The starting design was a nanobody that sat with all three of its CDR loops against the loops of a BspA family leucine-rich repeat surface protein from Campylobacter sp.

Target sequence: MDTSAITDMSNLFLRAKRTNFSGIESWDTSNVITMEGMFARCTRFNIPIRCWNVNSIENMESMFNGAKIFNQSLDKWRPVNLKN

Starting nanobody: QVQLVESGGGLVQPGGSLRLSCAASGITIRNDRMGWYRQAPGKQRELVARSYFGNITNYADSVKGRFTISRDNDKSTVYLQMNSLKPEDTAVYYCNIRYYNDDTDRLEDSWGQGTQVTVSS

Every structure and binding outcome here was computed, and nothing was measured. Residues are numbered sequentially along each chain, without an antibody numbering scheme.

In CDR1, Asn31 hydrogen-bonded to the target backbone at Ala67 and Phe70. In CDR2, Phe53 lay on a hydrophobic patch formed by target Met60, Met63, Phe64, Leu74 and Trp77, flanked by the binder's Tyr52 and Ile56. In CDR3, Tyr100 rested against target Arg41, and Asp105 paired with target Arg15 and Lys17. The binder's Arg33, Arg50 and Arg98 all formed salt bridges with target Glu61.

Each mutant was made from the best design so far, called the template.

## Asn31 to Gln

Changing Asn31 to Gln made predicted binding much weaker. Asparagine had fitted against target Phe64 and Phe70 while bonding to the nearby backbone. Glutamine carries the same amide one carbon farther out, which may have spoiled that fit, but the mutant could not be placed reliably enough to tell.

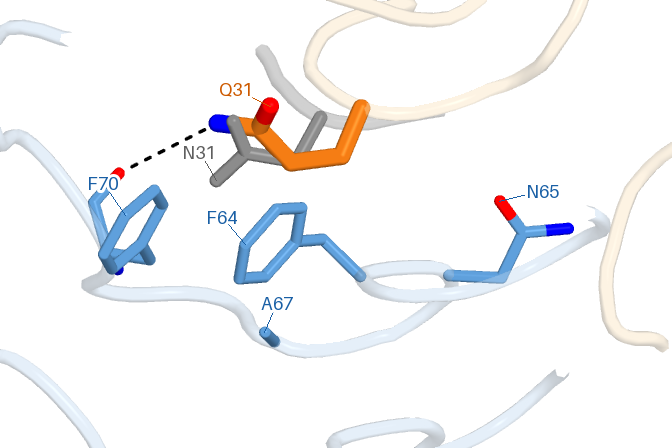
Asn31 to Gln, with the old side chain in gray, the new one in orange, and target Phe64, Asn65, Ala67 and Phe70 in blue. Here and below, any dashes link polar atoms that lie close in one sampled model; the description keeps to bonds found in a majority of the models.

## Ile56 to Thr

With Ile56 changed to Thr in CDR2, predicted affinity fell. Isoleucine had leaned on target Pro79, whereas threonine only grazed it and the target's Met60, Trp77 and Leu82. A smaller, more polar side chain probably covered this greasy surface less well.

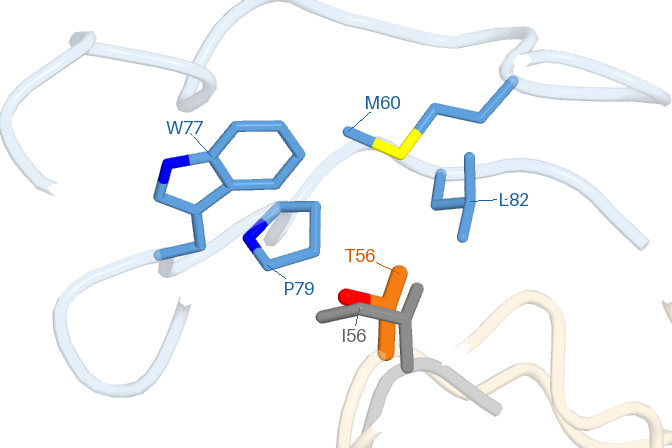
Ile56 to Thr, beside target Met60, Trp77, Pro79 and Leu82.

## Arg30 to His, Ile56 to Met

The mutant combining Arg30 to His and Ile56 to Met came out behind in the prediction. In CDR1, Arg30 had bonded to the backbone of target Lys68; histidine lay against that residue and bonded to the backbone of target Phe70. Met56 reached target Leu74 and Trp77 instead of Pro79, and the binder's Phe53 lost touch with that tryptophan. Methionine may have intruded on its neighbor's site, though this pair alone could not show which mutation was responsible.

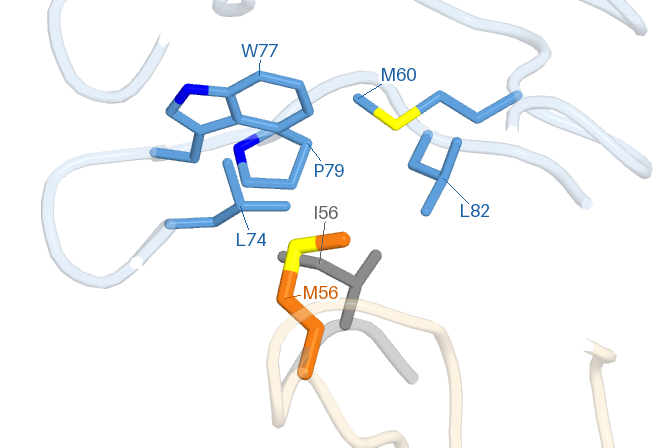
Ile56 to Met, with target Met60, Leu74, Trp77, Pro79 and Leu82.

## Tyr100 to Phe, Asn101 to Asp

Together, Tyr100 to Phe and Asn101 to Asp in CDR3 were predicted to strengthen binding. Tyrosine had touched target Arg41, Thr43 and Gly66, while phenylalanine settled against target Ala40, Arg41 and Asn65. The binder's Asp32 also gained a hydrogen bond to the backbone of target Gly66.

Losing the hydroxyl may have let the ring sit more snugly. Position 101 made no lasting contact before or after, but its new charge could also have mattered. Both mutations entered the template.

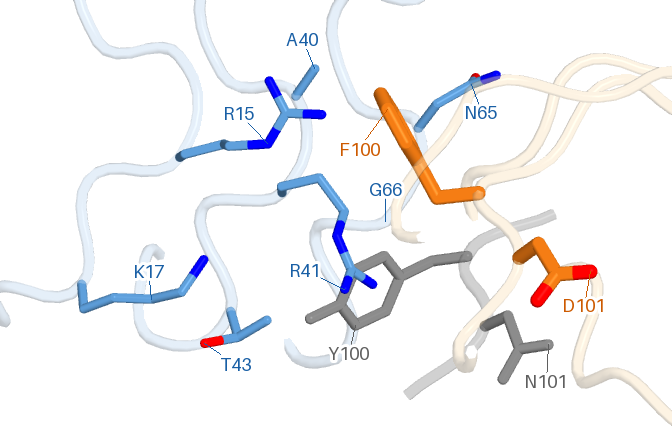
Tyr100 to Phe and Asn101 to Asp, with target residues including Ala40, Arg41, Thr43, Asn65 and Gly66.

## Arg30 to His

On its own, Arg30 to His left predicted affinity about the same. In this template arginine only brushed target Lys68, Phe70 and Asn71, and histidine only brushed the lysine, so little seemed to be at stake. That pointed toward Met56 as the cause of the earlier decline, although the template had since changed. Arg30 stayed.

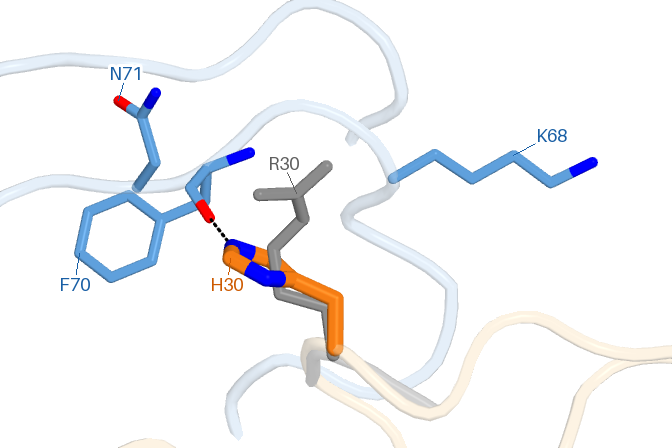
Arg30 to His, near target Lys68, Phe70 and Asn71.

## Ile56 to Leu, Phe100 to Ile

Predicted affinity fell sharply when Ile56 to Leu was paired with Phe100 to Ile. Ile56 had by now been touching target Trp77 as well as Pro79, and leucine kept only the proline. Ile100 held on to target Arg41 and Asn65 but lost Ala40. Both replacements were still hydrophobic, suggesting that shape mattered at one or both sites.

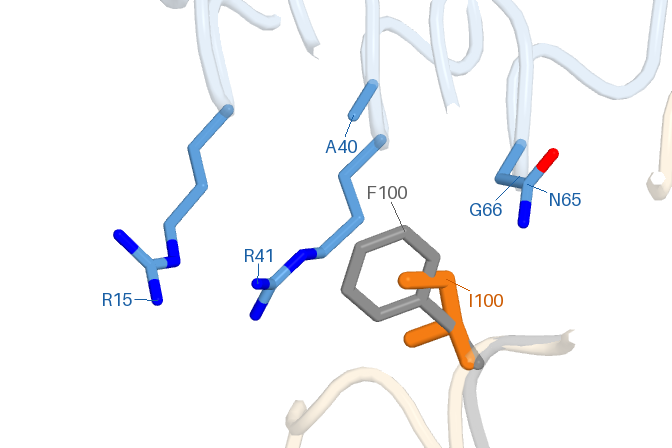
Phe100 to Ile, with target Arg15, Ala40, Arg41, Asn65 and Gly66.

## Asp32 to Lys, Arg33 to Glu

Two charge reversals in CDR1, Asp32 to Lys and Arg33 to Glu, came out ahead in the prediction. Position 32 traded its bond to the backbone of target Gly66 for contact with target Asn65. Position 33 gave up its salt bridge to target Glu61, and the glutamate hydrogen-bonded to target Asn65 and the backbone of Ser62.

With the binder's Arg50 and Arg98 already serving target Glu61, another arginine may have been dispensable. Neither mutation was tested alone, and both were carried forward.

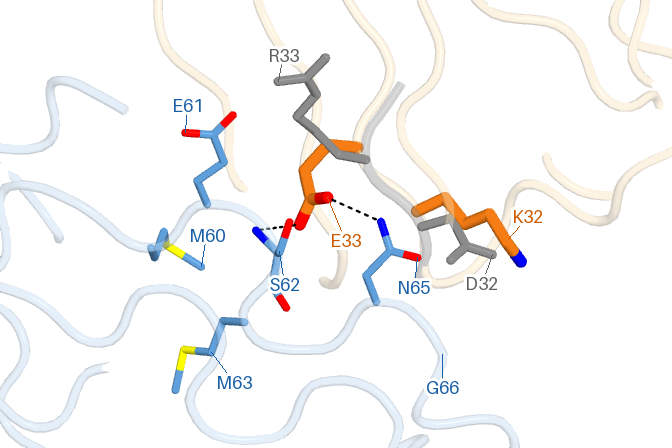
Asp32 to Lys and Arg33 to Glu, with target residues including Glu61, Ser62, Asn65 and Gly66.

## Gly54 to Ala

Gly54 to Ala, in CDR2, was predicted to boost binding. Glycine had scarcely reached target Leu74, and the added methyl group rested against it, plausibly extending the hydrophobic contact beside the binder's Phe53. In CDR1, Arg30 lost its hydrogen bonds, while Asn31 regained contact with target Phe64 and bonded to the backbone at target Asn65 and Phe70. This mutant became the template.

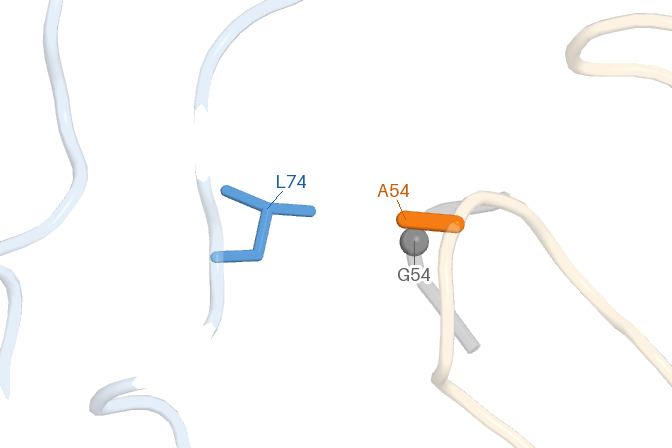
Gly54 to Ala, next to target Leu74.

## Asn31 to Phe, Phe100 to Asp

Predicted binding was far weaker with Asn31 to Phe and Phe100 to Asp. The mutations removed an amide that had bonded to the target backbone and a ring that had covered target Ala40, Arg41 and Asn65. Either loss could have been costly, but the prediction gave no dependable arrangement from which to read new contacts.

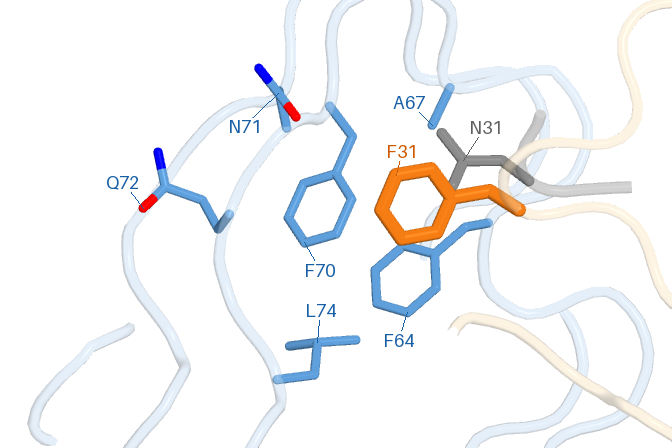
Asn31 to Phe, with target residues including Phe64, Ala67, Phe70 and Leu74.

## Phe53 to Tyr

Phe53 to Tyr was predicted to diminish binding. The ring kept target Phe64 and Leu74, picked up Phe70 and bonded to the backbone of Gln72, but it left Met60, Met63 and Trp77. The binder's Ala54 also came away from target Leu74. Accommodating the hydroxyl seems to have drawn the ring off the hydrophobic patch, at a cost the new hydrogen bond did not repay.

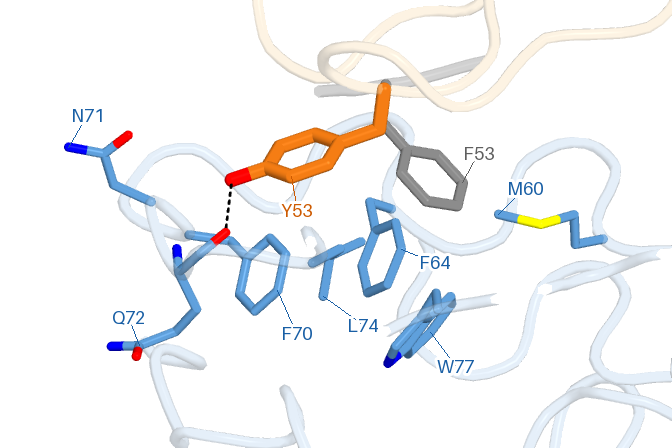
Phe53 to Tyr, among target residues including Met60, Phe64, Phe70, Gln72, Leu74 and Trp77.

## Glu33 to Arg, Phe100 to Tyr

Restoring two starting residues, through Glu33 to Arg and Phe100 to Tyr, put the mutant far behind in the prediction. Arg33 recovered its salt bridge to target Glu61 in place of the bonds to Ser62 and Asn65, but the binder's Arg50 lost its own bridge, as if the arginines were competing. Tyr100 touched the same target residues as phenylalanine had, so the contacts did not reveal any part it played.

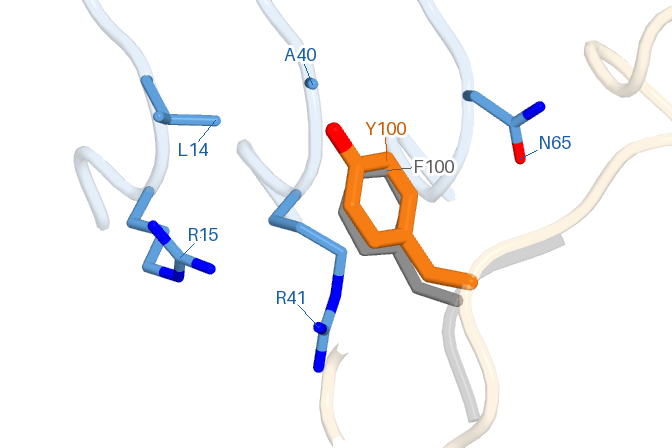
Phe100 to Tyr, with target Leu14, Arg15, Ala40, Arg41 and Asn65.

## Asn31 to Arg, Thr57 to Val

Asn31 to Arg with Thr57 to Val was predicted to weaken binding greatly. Arginine still bonded to the target backbone, but lost asparagine's contacts with target Phe64 and Asn65. Elsewhere, Phe53 slipped off target Met60 and Met63, and Arg50 parted from target Glu61. Position 57 in CDR2 only skimmed target Leu82 either way, making the bulky arginine the likelier, though unproven, cause.

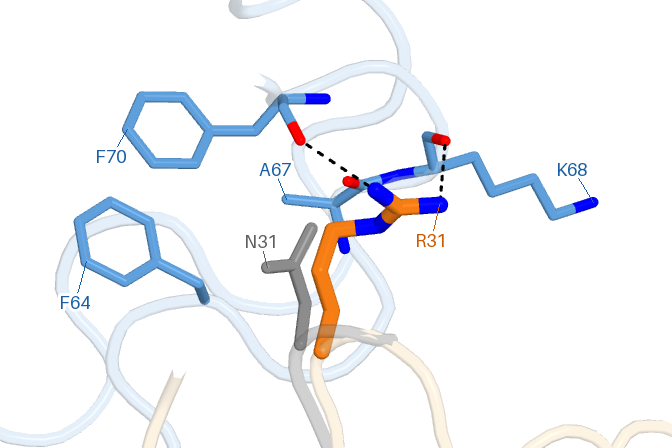
Asn31 to Arg, beside target Phe64, Ala67, Lys68 and Phe70.

## Phe53 to Leu, Phe100 to Ile

Replacing two aromatic rings, by Phe53 to Leu and Phe100 to Ile, sent predicted affinity steeply down. Leu53 reached only Phe64 and Leu74 of the target's hydrophobic patch, and Ile100 again missed target Ala40. The binder's Asn31 and Lys32 also lost contacts with target Asn65. The smaller, branched side chains apparently could not span what the flat rings had covered.

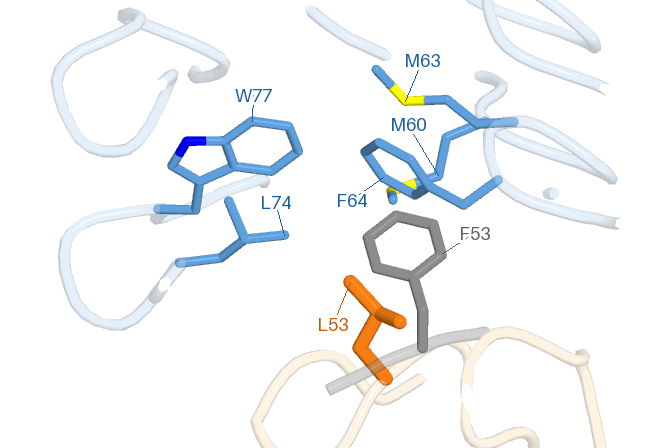
Phe53 to Leu, with target Met60, Met63, Phe64, Leu74 and Trp77.

## Glu33 to Thr, Tyr52 to Ile

The mutant carrying Glu33 to Thr and Tyr52 to Ile had much weaker predicted binding. Threonine hardly reached target Ser62 and Asn65, where glutamate had made hydrogen bonds. Isoleucine kept target Met60 and Leu82 but lost Asn84, which tyrosine had both touched and bonded to. The binder's Phe53 also lost much of its patch, so the effects appeared to spread beyond the mutated sites.

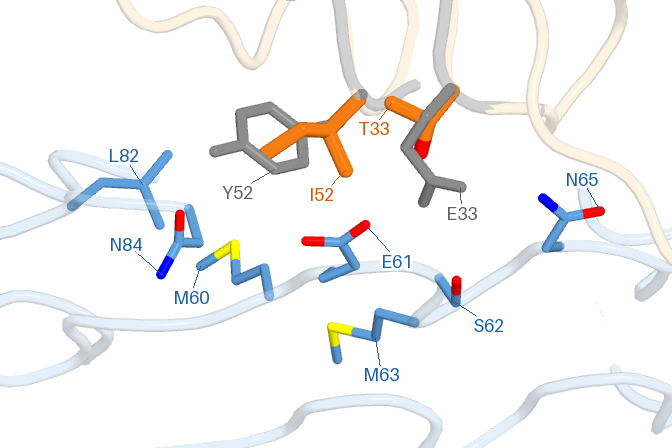
Glu33 to Thr and Tyr52 to Ile, with target residues including Met60, Ser62, Asn65, Leu82 and Asn84.

## Tyr52 to Leu, Phe100 to Arg

Predicted affinity dropped with Tyr52 to Leu and Phe100 to Arg. Leu52 retained target Met60 but not Leu82 or Asn84. Arg100 lay along target Ala40 and Arg41, exchanging the Asn65 contact for a hydrogen bond to Ser62. Its long side chain may have partly stood in for the ring, though it brought positive charge beside a target arginine.

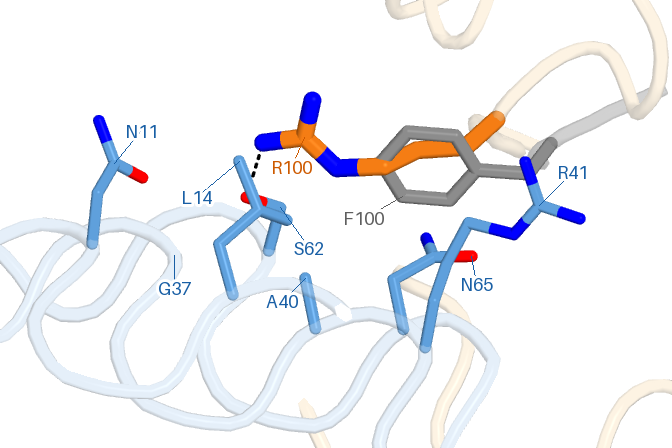
Phe100 to Arg, with target residues including Ala40, Arg41, Ser62 and Asn65.

## Tyr52 to Thr, Ala54 to Gly

Tyr52 to Thr and Ala54 to Gly together were predicted to diminish binding severely. Of tyrosine's contacts, threonine kept only a faint touch on target Met60, and glycine no longer held target Leu74. The salt bridge from Arg50 to target Glu61 also disappeared. Trimming both side chains probably left CDR2 with too little surface against the target.

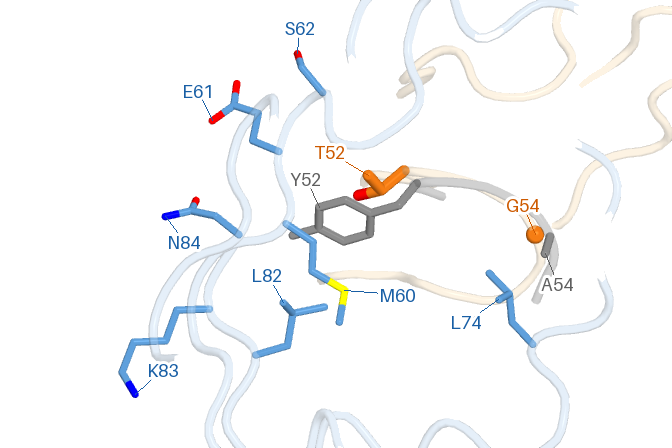
Tyr52 to Thr and Ala54 to Gly, with target residues including Met60, Glu61, Leu74, Leu82 and Asn84.

## What this target wanted from a binder

The best design was the template established by Gly54 to Ala, which also carried Asp32 to Lys, Arg33 to Glu, Tyr100 to Phe and Asn101 to Asp. Its interface was modelled with confidence, and its predicted binding was far stronger than that of the starting design.

Final nanobody: QVQLVESGGGLVQPGGSLRLSCAASGITIRNKEMGWYRQAPGKQRELVARSYFANITNYADSVKGRFTISRDNDKSTVYLQMNSLKPEDTAVYYCNIRYFDDDTDRLEDSWGQGTQVTVSS

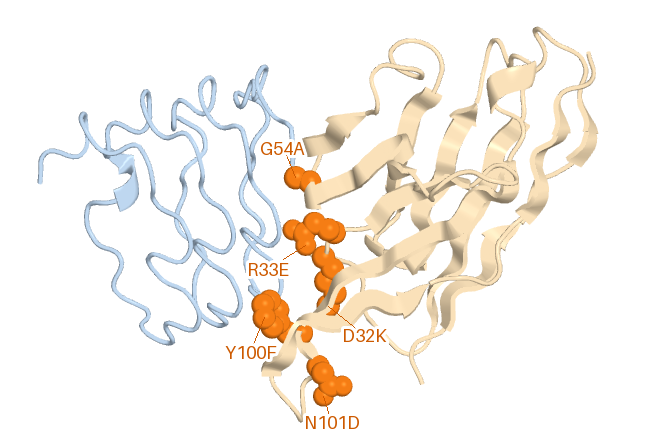
The final complex, with the target in pale blue, the binder in pale orange and the side chains that differ from the start as orange spheres.

The predictions favored a closely fitted hydrophobic CDR2: phenylalanine at 53 across the target's methionine and aromatic patch, alanine at 54 against target Leu74, and isoleucine at 56 by target Trp77 and Pro79. They also favored tyrosine at 52, reaching target Asn84, and phenylalanine at 100, over target Ala40, Arg41 and Asn65, although those positions were only ever changed alongside another.

On the polar side, the predictions preferred a compact asparagine at 31 to bond with the target backbone, and the pair of Lys32 and Glu33 around target Asn65, leaving the binder's Arg50 and Arg98 to pair with target Glu61. Position 30 tolerated histidine. The changes to avoid, by the same predictions, were a larger residue at 31, a hydroxyl on the ring at 53, a small polar residue at 56 and, on the evidence of paired mutations, giving up Glu33 or the aromatic rings at 52, 53 and 100.